Q: How does a binder grip a site where a few nonpolar side chains lie among charges of both signs? The target is the bacterial molybdopterin synthase sulfur carrier subunit, and the binder is a nanobody.

Target: MPIKIEIPTPMREITAGASHVTVTGSTVKEALADLVRQYPAIEVKLFNDGKLRQYINIFLNDEDIRYLDDLDTQVKDGELVALIPAVSGG

Starting binder: DVQLVESGGGLVQPGGSLRLSCAASESFFSDRIMAWYRQGPGEQRELVAVIFPEGSTVYADSVKGRFTISRDNAKNMVYLLMSNLRPEDTAVYYCNRLSGEPWGQGTQVTVSS

Backbone model:
């Protein structure tokens, strides 16, 4: 089973209305790169100057990857990666 | 200023190979996600391959198994080894950081008999 990325509502115009995009990869970083490959316009929403934008929170099966291995967090087939734009604050 | 100089393009027959090089002037290259993109005639620039600072890679399905991205962080270089080239690989190839600016001039790859 492939990995799915849940697209936040404000970005769904970029993904042609899709709320979920199927991607390949074994880590969160690889999944995000595959999402950008499929939907190039989302790149600027997620990355700046070769780094992930800090206001993008990423959850793996409801766990914030900051409490795991960040972008190196392993992702298994059938798991869900959610992109959640954060409000400011820490 | 960040400068990106792509090279290594040319005319090649179907099934042939080319090795593209990208020289970056930016001193912070080693911690950036780098990529090769390509733009065919009348098309939008598309992502081809991505390489992370530690060396993990991601490829577009259309090039997987045929292209290899690599990097030399000490020299601020990114490479794209292209094999088993097809006419649809014809494009101007660019390297950059993900969502980076400015772009270099690119290097033309033409696959034709």
């Amino acid at each position: 089973m492939p990995i799915k990325i849940e697209i936040p509502t404000p970005m769904r115009e970029i993904t042609a209305g899709a709320s979920h995009v199927t991607v390949t990869g074994s880590t969160v970083k690889e999944a995000l790169a595959d999402l950008v490959r499929q939907y190039p316009a989302i790149e600027v929403k997620l990355f700046n100057d070769g780094k992930l934008r800090q206001y993008i929170n990423i959850f793996l099966n409801d766990e914030d990857i900051r409490y795991l291995d960040d972008l190196d967090t392993q992702v298994k087939d059938g798991e869900l990666v959610a992109l959640i734009p954060a409000v400011s604050g820490g | 200023d960040v400068q990106l100089v792509e090279s290594g393009g040319g005319l090649v027959q179907p099934g042939g190979s080319l090795r593209l090089s990208c020289a970056a002037s930016e001193s912070f290259f080693s911690d950036r996600i780098m990529a090769w993109y390509r733009q065919g005639p009348g098309e939008q620039r598309e992502l081809v391959a991505v390489i992370f600072p530690e060396g993990s890679t991601v490829y577009a399905d259309s090039v997987k198994g045929r292209f290899t991205i690599s990097r030399d962080n000490a020299k601020n270089m990114v490479y794209l080894l292209m094999s088993n080239l097809r006419p649809e690989d014809t494009a101007v190839y660019y390297c950059n950081r993900l969502s980076g600016e400015p772009w270099g001039q690119g290097t033309q790859v033409t696959v034709s008999s």

A: It must cover the nonpolar groups while finding partners for the charges it shields from water. All structures and mutation effects here are computed, not measured. Each step mutates the template, the best binder so far, and numbering is sequential along each chain, not by antibody convention.

Q: What does glycine in place of Glu54 do?

A: Computed binding goes down. This CDR2 glutamate forms a salt bridge with target Lys29, though it also lies near target Asp72. With glycine, no reliable complex emerges, suggesting that the attraction outweighs the repulsion.

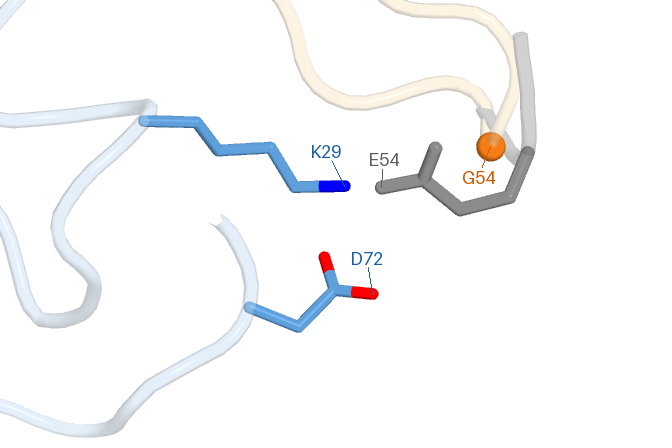
Glycine (orange) in place of Glu54 (gray), with target Lys29 and Asp72 in blue. In every panel, a dashed line is a polar contact in that particular model; the text follows the consensus of the predictions, so the two can differ.

Q: And tyrosine in place of Arg32, in CDR1?

A: That is predicted to be deleterious. Arginine pairs with target Asp49 and hydrogen-bonds to its backbone. Tyrosine lacks the charge, which may be why the binder's placement becomes uncertain.

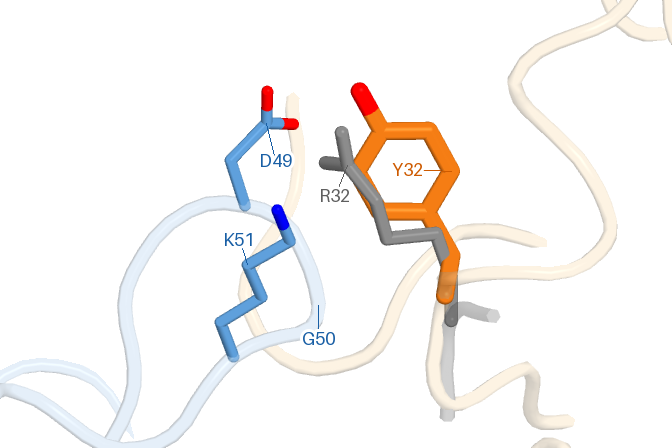
Tyrosine in place of Arg32, by target Asp49 and Lys51.

Q: Tyrosine in place of Phe52, in CDR2?

A: The modelled interaction gets much weaker. Phenylalanine rests against target Lys29 and Ala33. An added hydroxyl might be awkward to bury in this template, but no dependable structure shows this.

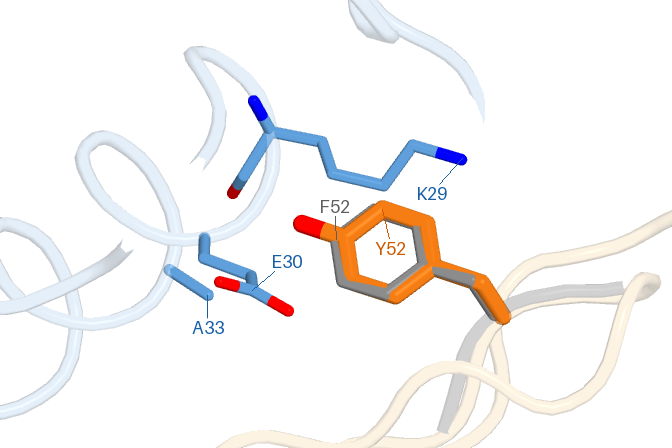
Tyrosine in place of Phe52, overlaid on the template's pose near target Lys29 and Ala33.

Q: Isoleucine in place of Val58, with valine in place of Ser99?

A: Computed binding falls sharply. Val58 in CDR2 touches target Glu30 and Ala33, while Ser99 in CDR3 hydrogen-bonds to target Glu43 and the Phe47 backbone. Both mutations add bulk, and with the complex ill-defined, this step cannot apportion blame.

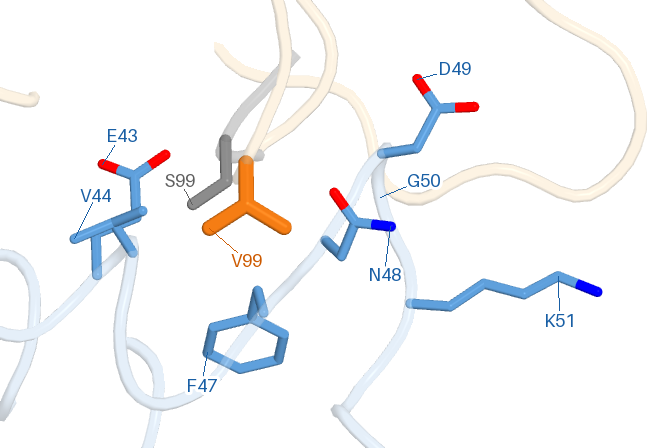
Valine in place of Ser99, overlaid on the template's pose near target Glu43 and Phe47.

Q: Glutamate in place of Asp31, with lysine in place of Arg32?

A: The pair is expected to enhance affinity and enters the template. Glu31 preserves a salt bridge to target Lys51. Lys32 keeps both bonds to target Asp49 but lies against target Gly50, whereas arginine presses on the target's positive Lys51. Less repulsion is a plausible benefit. Elsewhere, binder Ser56 gains a hydrogen bond to target Lys29.

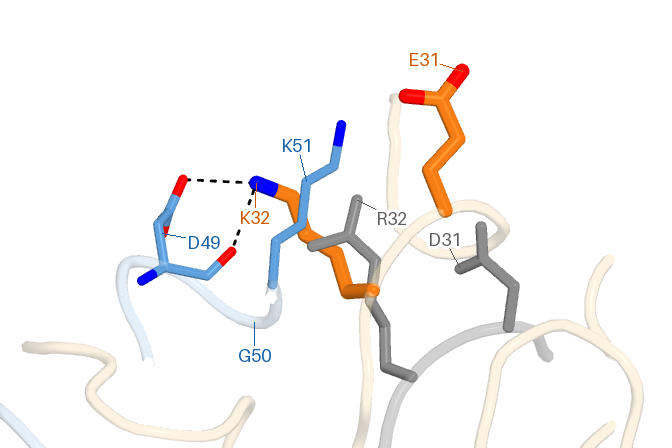
Glutamate and lysine in place of Asp31 and Arg32, by target Asp49 and Lys51.

Q: What about valine in place of Ser99 alone?

A: It is predicted to be strongly deleterious. Serine's hydroxyl now bonds to the target backbone at Glu43, Val44 and Phe47. Branched, nonpolar valine probably crowds that niche, and no convincing complex is found.

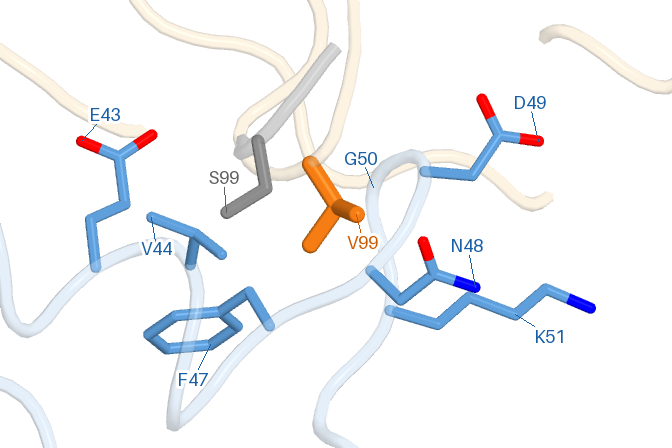
Valine in place of Ser99, superposed on the template near target Glu43, Val44 and Phe47.

Q: Isoleucine in place of Phe52?

A: Computed binding drops steeply. The template's ring lies along target Lys29. Isoleucine is also nonpolar, and this variant's position is too uncertain to explain the loss.

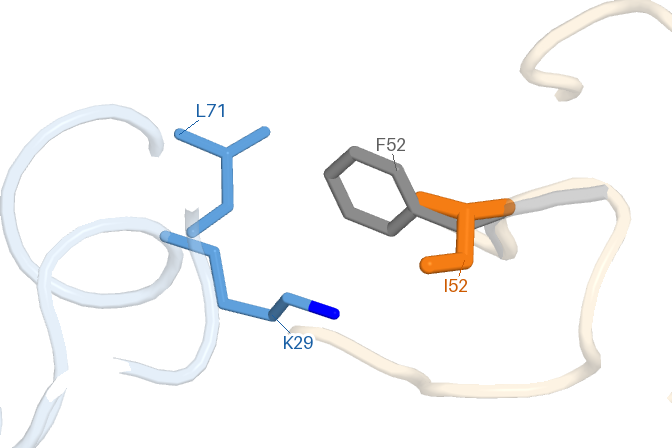
Isoleucine in place of Phe52, superposed on the template near target Lys29 and Leu71.

Q: Tyrosine in place of Ile33, in CDR1?

A: This is expected to reduce affinity greatly. Ile33 meets target Phe47 and makes a backbone hydrogen bond with target Gly50. The variant has no clear placement, perhaps because the large ring pushes those backbones apart.

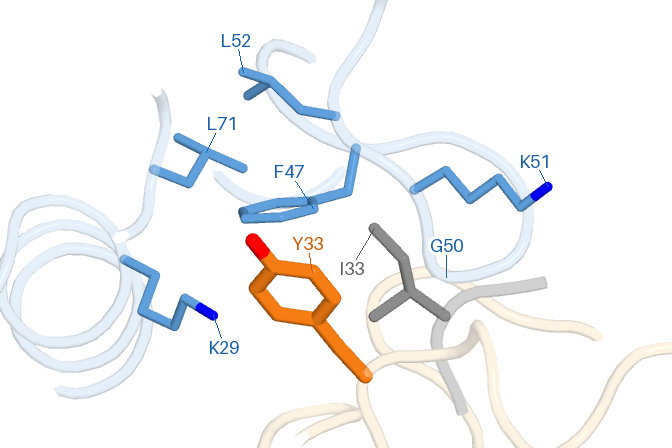
Tyrosine in place of Ile33, by target Phe47 and Gly50.

Q: Arginine in place of Lys32, keeping Glu31?

A: The modelled interaction becomes far weaker. Lysine's fit against target Asp49 and Gly50 gives way to an uncertain arrangement. Glu31 alone therefore does not reproduce the earlier gain, which appears to need lysine.

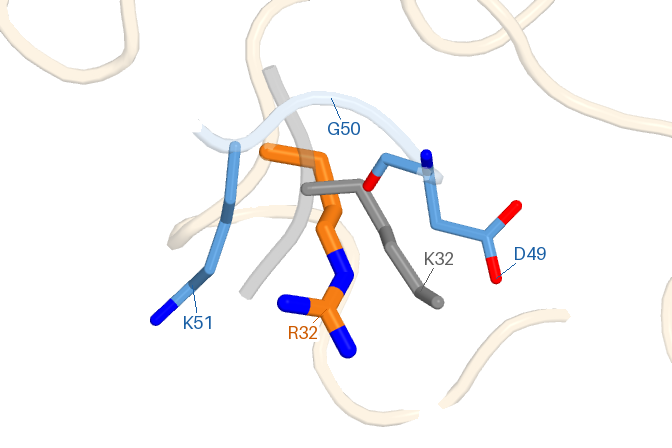
Arginine in place of Lys32, by target Asp49, Gly50 and Lys51.

Q: Asparagine in place of Ser99?

A: Computed binding declines. Asparagine still bonds to the backbone of target Phe47 but loses serine's side-chain bonds to the Glu43 and Val44 backbone. Binder Ser56 also releases target Lys29. Polarity alone seems insufficient here.

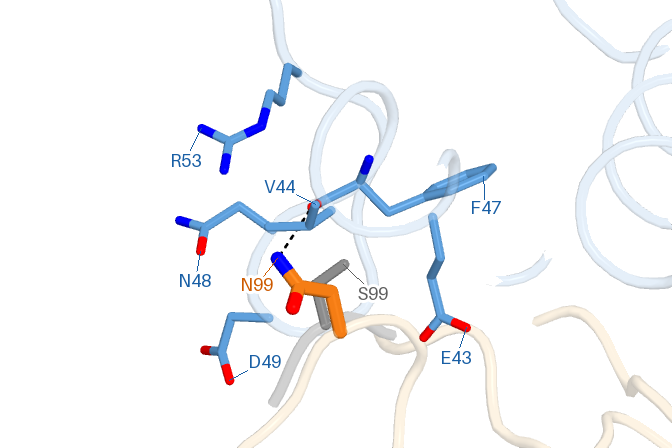
Asparagine in place of Ser99, by target Glu43, Val44 and Phe47.

Q: How does tyrosine in place of Phe52 fare on this template?

A: It is predicted to be neutral, so phenylalanine stays. Tyrosine keeps the contact with target Lys29 and reaches target Leu71 without evident benefit. Its earlier penalty apparently depends on binder residues 31 and 32.

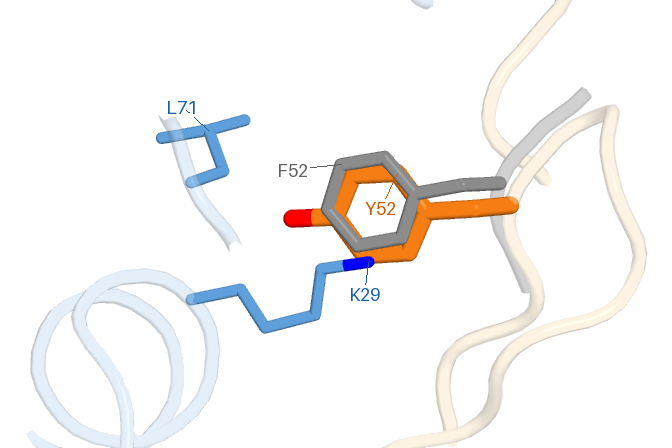
Tyrosine in place of Phe52, by target Lys29 and Leu71.

Q: Threonine in place of Arg97, with arginine in place of Ser99?

A: Predicted affinity falls a long way. One mutation removes a CDR3 salt bridge to target Asp49, and the other puts a long side chain in serine's niche. Either could account for the lack of a credible complex.

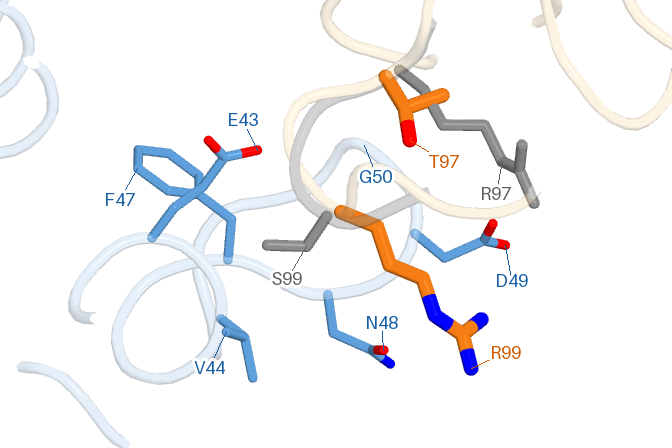
Threonine and arginine in place of Arg97 and Ser99, superposed on the template near target Glu43 and Asp49.

Q: Glycine in place of Glu31, with isoleucine in place of Val58?

A: Together they are predicted to be highly deleterious. Glycine gives up the bridge to target Lys51, while isoleucine enlarges a side chain already against target Lys29, Glu30 and Ala33. The new geometry is unreliable, and the two effects cannot be separated.

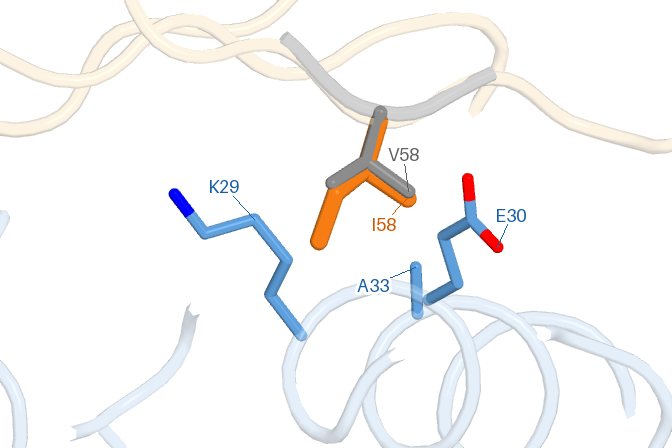
Isoleucine in place of Val58, superposed on the template near target Lys29, Glu30 and Ala33.

Q: Glycine in place of Ser99?

A: Computed binding goes up, and glycine is kept. The backbone hydrogen bond to target Glu43 survives, but serine's side-chain contacts vanish, as does the bond from binder Lys32 to the target Asp49 backbone. Lost contacts do not explain a gain. Given valine and asparagine, small size or backbone freedom may matter more than the hydroxyl.

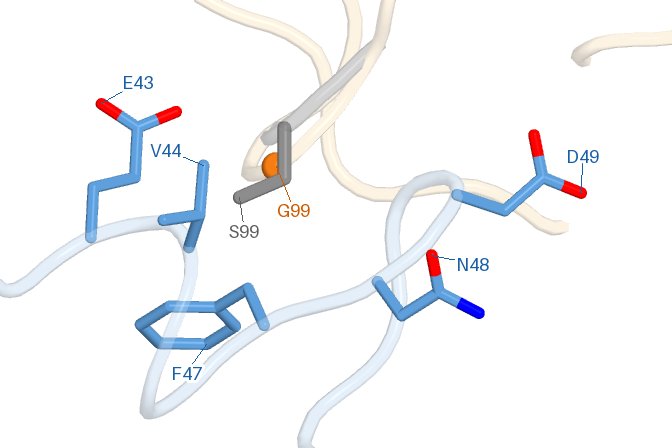
Glycine in place of Ser99, by target Glu43, Val44 and Phe47.

Q: Aspartate in place of Glu31?

A: The modelled interaction is essentially unchanged, and Glu31 remains. Either acid only grazes target Lys51 here, so length seems unimportant, even though binder Lys32 regains its bond to the target backbone.

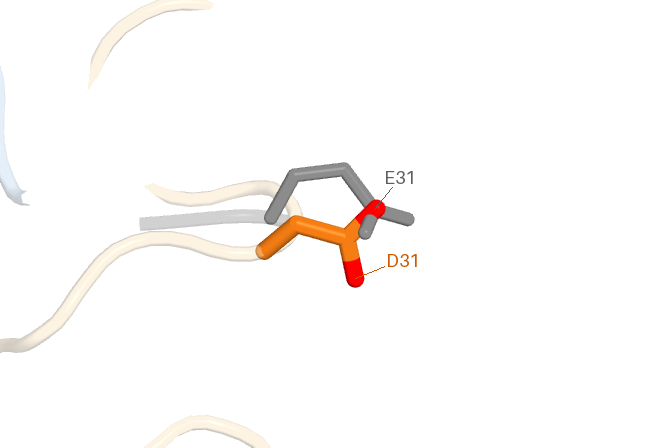
Aspartate in place of Glu31, with no target residue near enough to draw.

Q: Asparagine in place of both Leu98 and Gly99, in CDR3?

A: The pair is expected to reduce affinity severely. Leu98 lies against target Phe47 and shares a backbone hydrogen bond with target Gly50, while the Gly99 backbone bonds to target Glu43. One amide may be a poor partner for the aromatic ring, and the other may crowd glycine's niche. The variant settles into no trustworthy arrangement, and each mutation's share is unknown.

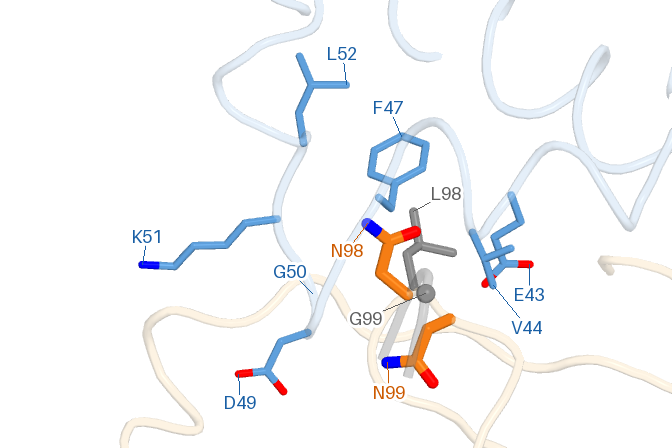
Asparagine in place of Leu98 and Gly99, superposed on the template near target Glu43 and Phe47.

Q: Tyrosine in place of Ser56, in CDR2?

A: This mutation is predicted to be beneficial and joins the template. It trades a hydrogen bond to target Lys29 for packing against target Glu30. Nearby, binder Phe52 picks up target Ala33, and binder Val58 shifts its contacts toward target Arg37. The broad ring may cover this target helix better.

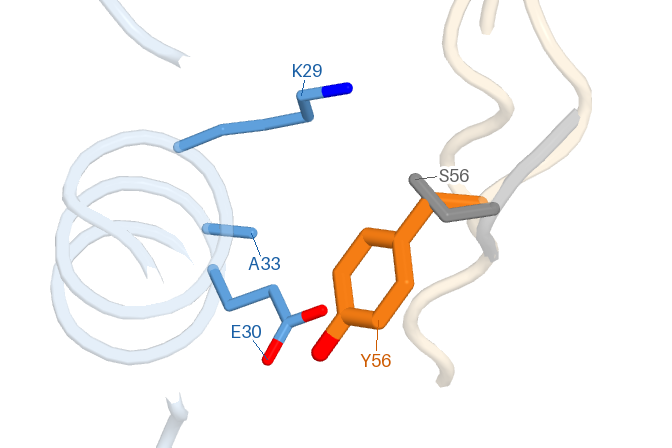
Tyrosine in place of Ser56, with the previous template superposed on the new pose near target Lys29, Glu30 and Ala33.

Q: And isoleucine in place of Phe52, on this template?

A: The modelled interaction gets stronger, and isoleucine is kept. It holds the contact with target Lys29 but gives up target Ala33, while binder Leu47 meets target Val36 and binder Val58 meets target Asp34. The same mutation is strongly deleterious in the predictions before Gly99 and Tyr56 arrive. Perhaps the binder now sits differently, so that a smaller side chain lets its neighbors settle against the helix.

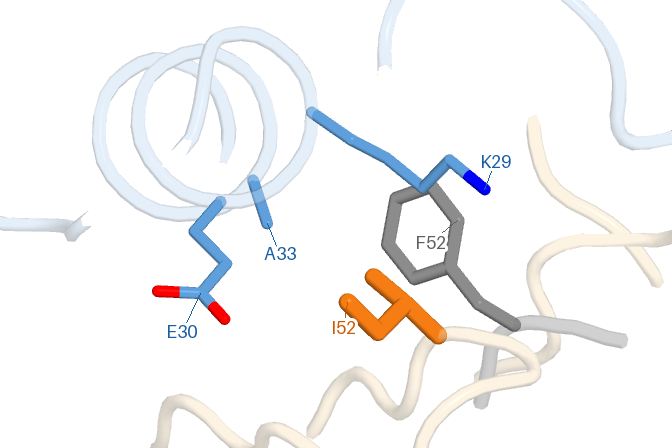
Isoleucine in place of Phe52, by target Lys29, Glu30 and Ala33.

Q: Which binder comes out best overall?

A: The current template, which carries Glu31, Lys32, Ile52, Tyr56 and Gly99. Its computed binding is far stronger than the starting binder's, and its interface is predicted with confidence.

Final binder: DVQLVESGGGLVQPGGSLRLSCAASESFFSEKIMAWYRQGPGEQRELVAVIIPEGYTVYADSVKGRFTISRDNAKNMVYLLMSNLRPEDTAVYYCNRLGGEPWGQGTQVTVSS

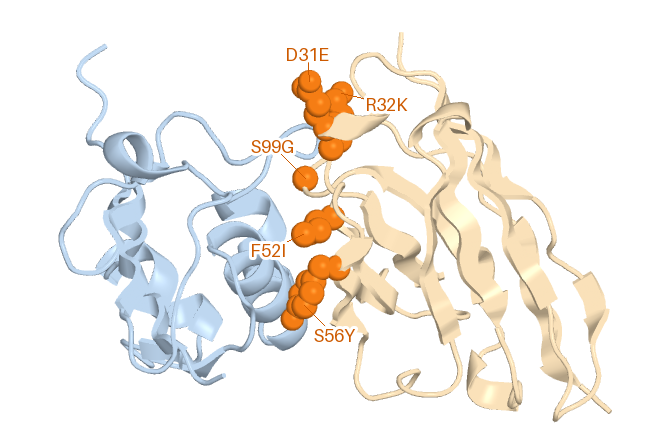
The whole final complex, with the target in pale blue, the binder in pale orange and the side chains that differ from the start as orange spheres.

Q: So what does this target want from a binder?

A: The predictions favor a close nonpolar fit surrounded by matched charges. Binder Ile33 and Leu98 cover target Phe47, and both make backbone hydrogen bonds with target Gly50. Binder Lys32 and Arg97 pair with target Asp49, while the binder's acids at 31, 54 and 61 meet target Lys51, Lys29 and Arg37, respectively. Position 99 does best as glycine, whose backbone joins framework Tyr37 in bonding to target Glu43. Binder Leu47, Ile52, Tyr56 and Val58 supply largely nonpolar cover for the target helix from Lys29 to Arg37.

The predictions disfavor valine or asparagine at binder position 99, tyrosine at 32 or 33, arginine instead of lysine at 32, and glycine at 54. Isoleucine at 58 and the loss of Arg97, Leu98 or the acid at 31 are suspect, but appear only in paired mutations. The preferred side chain at 52 depends on the rest of the binder, so a mutation disfavored there on one template can be worth revisiting on another.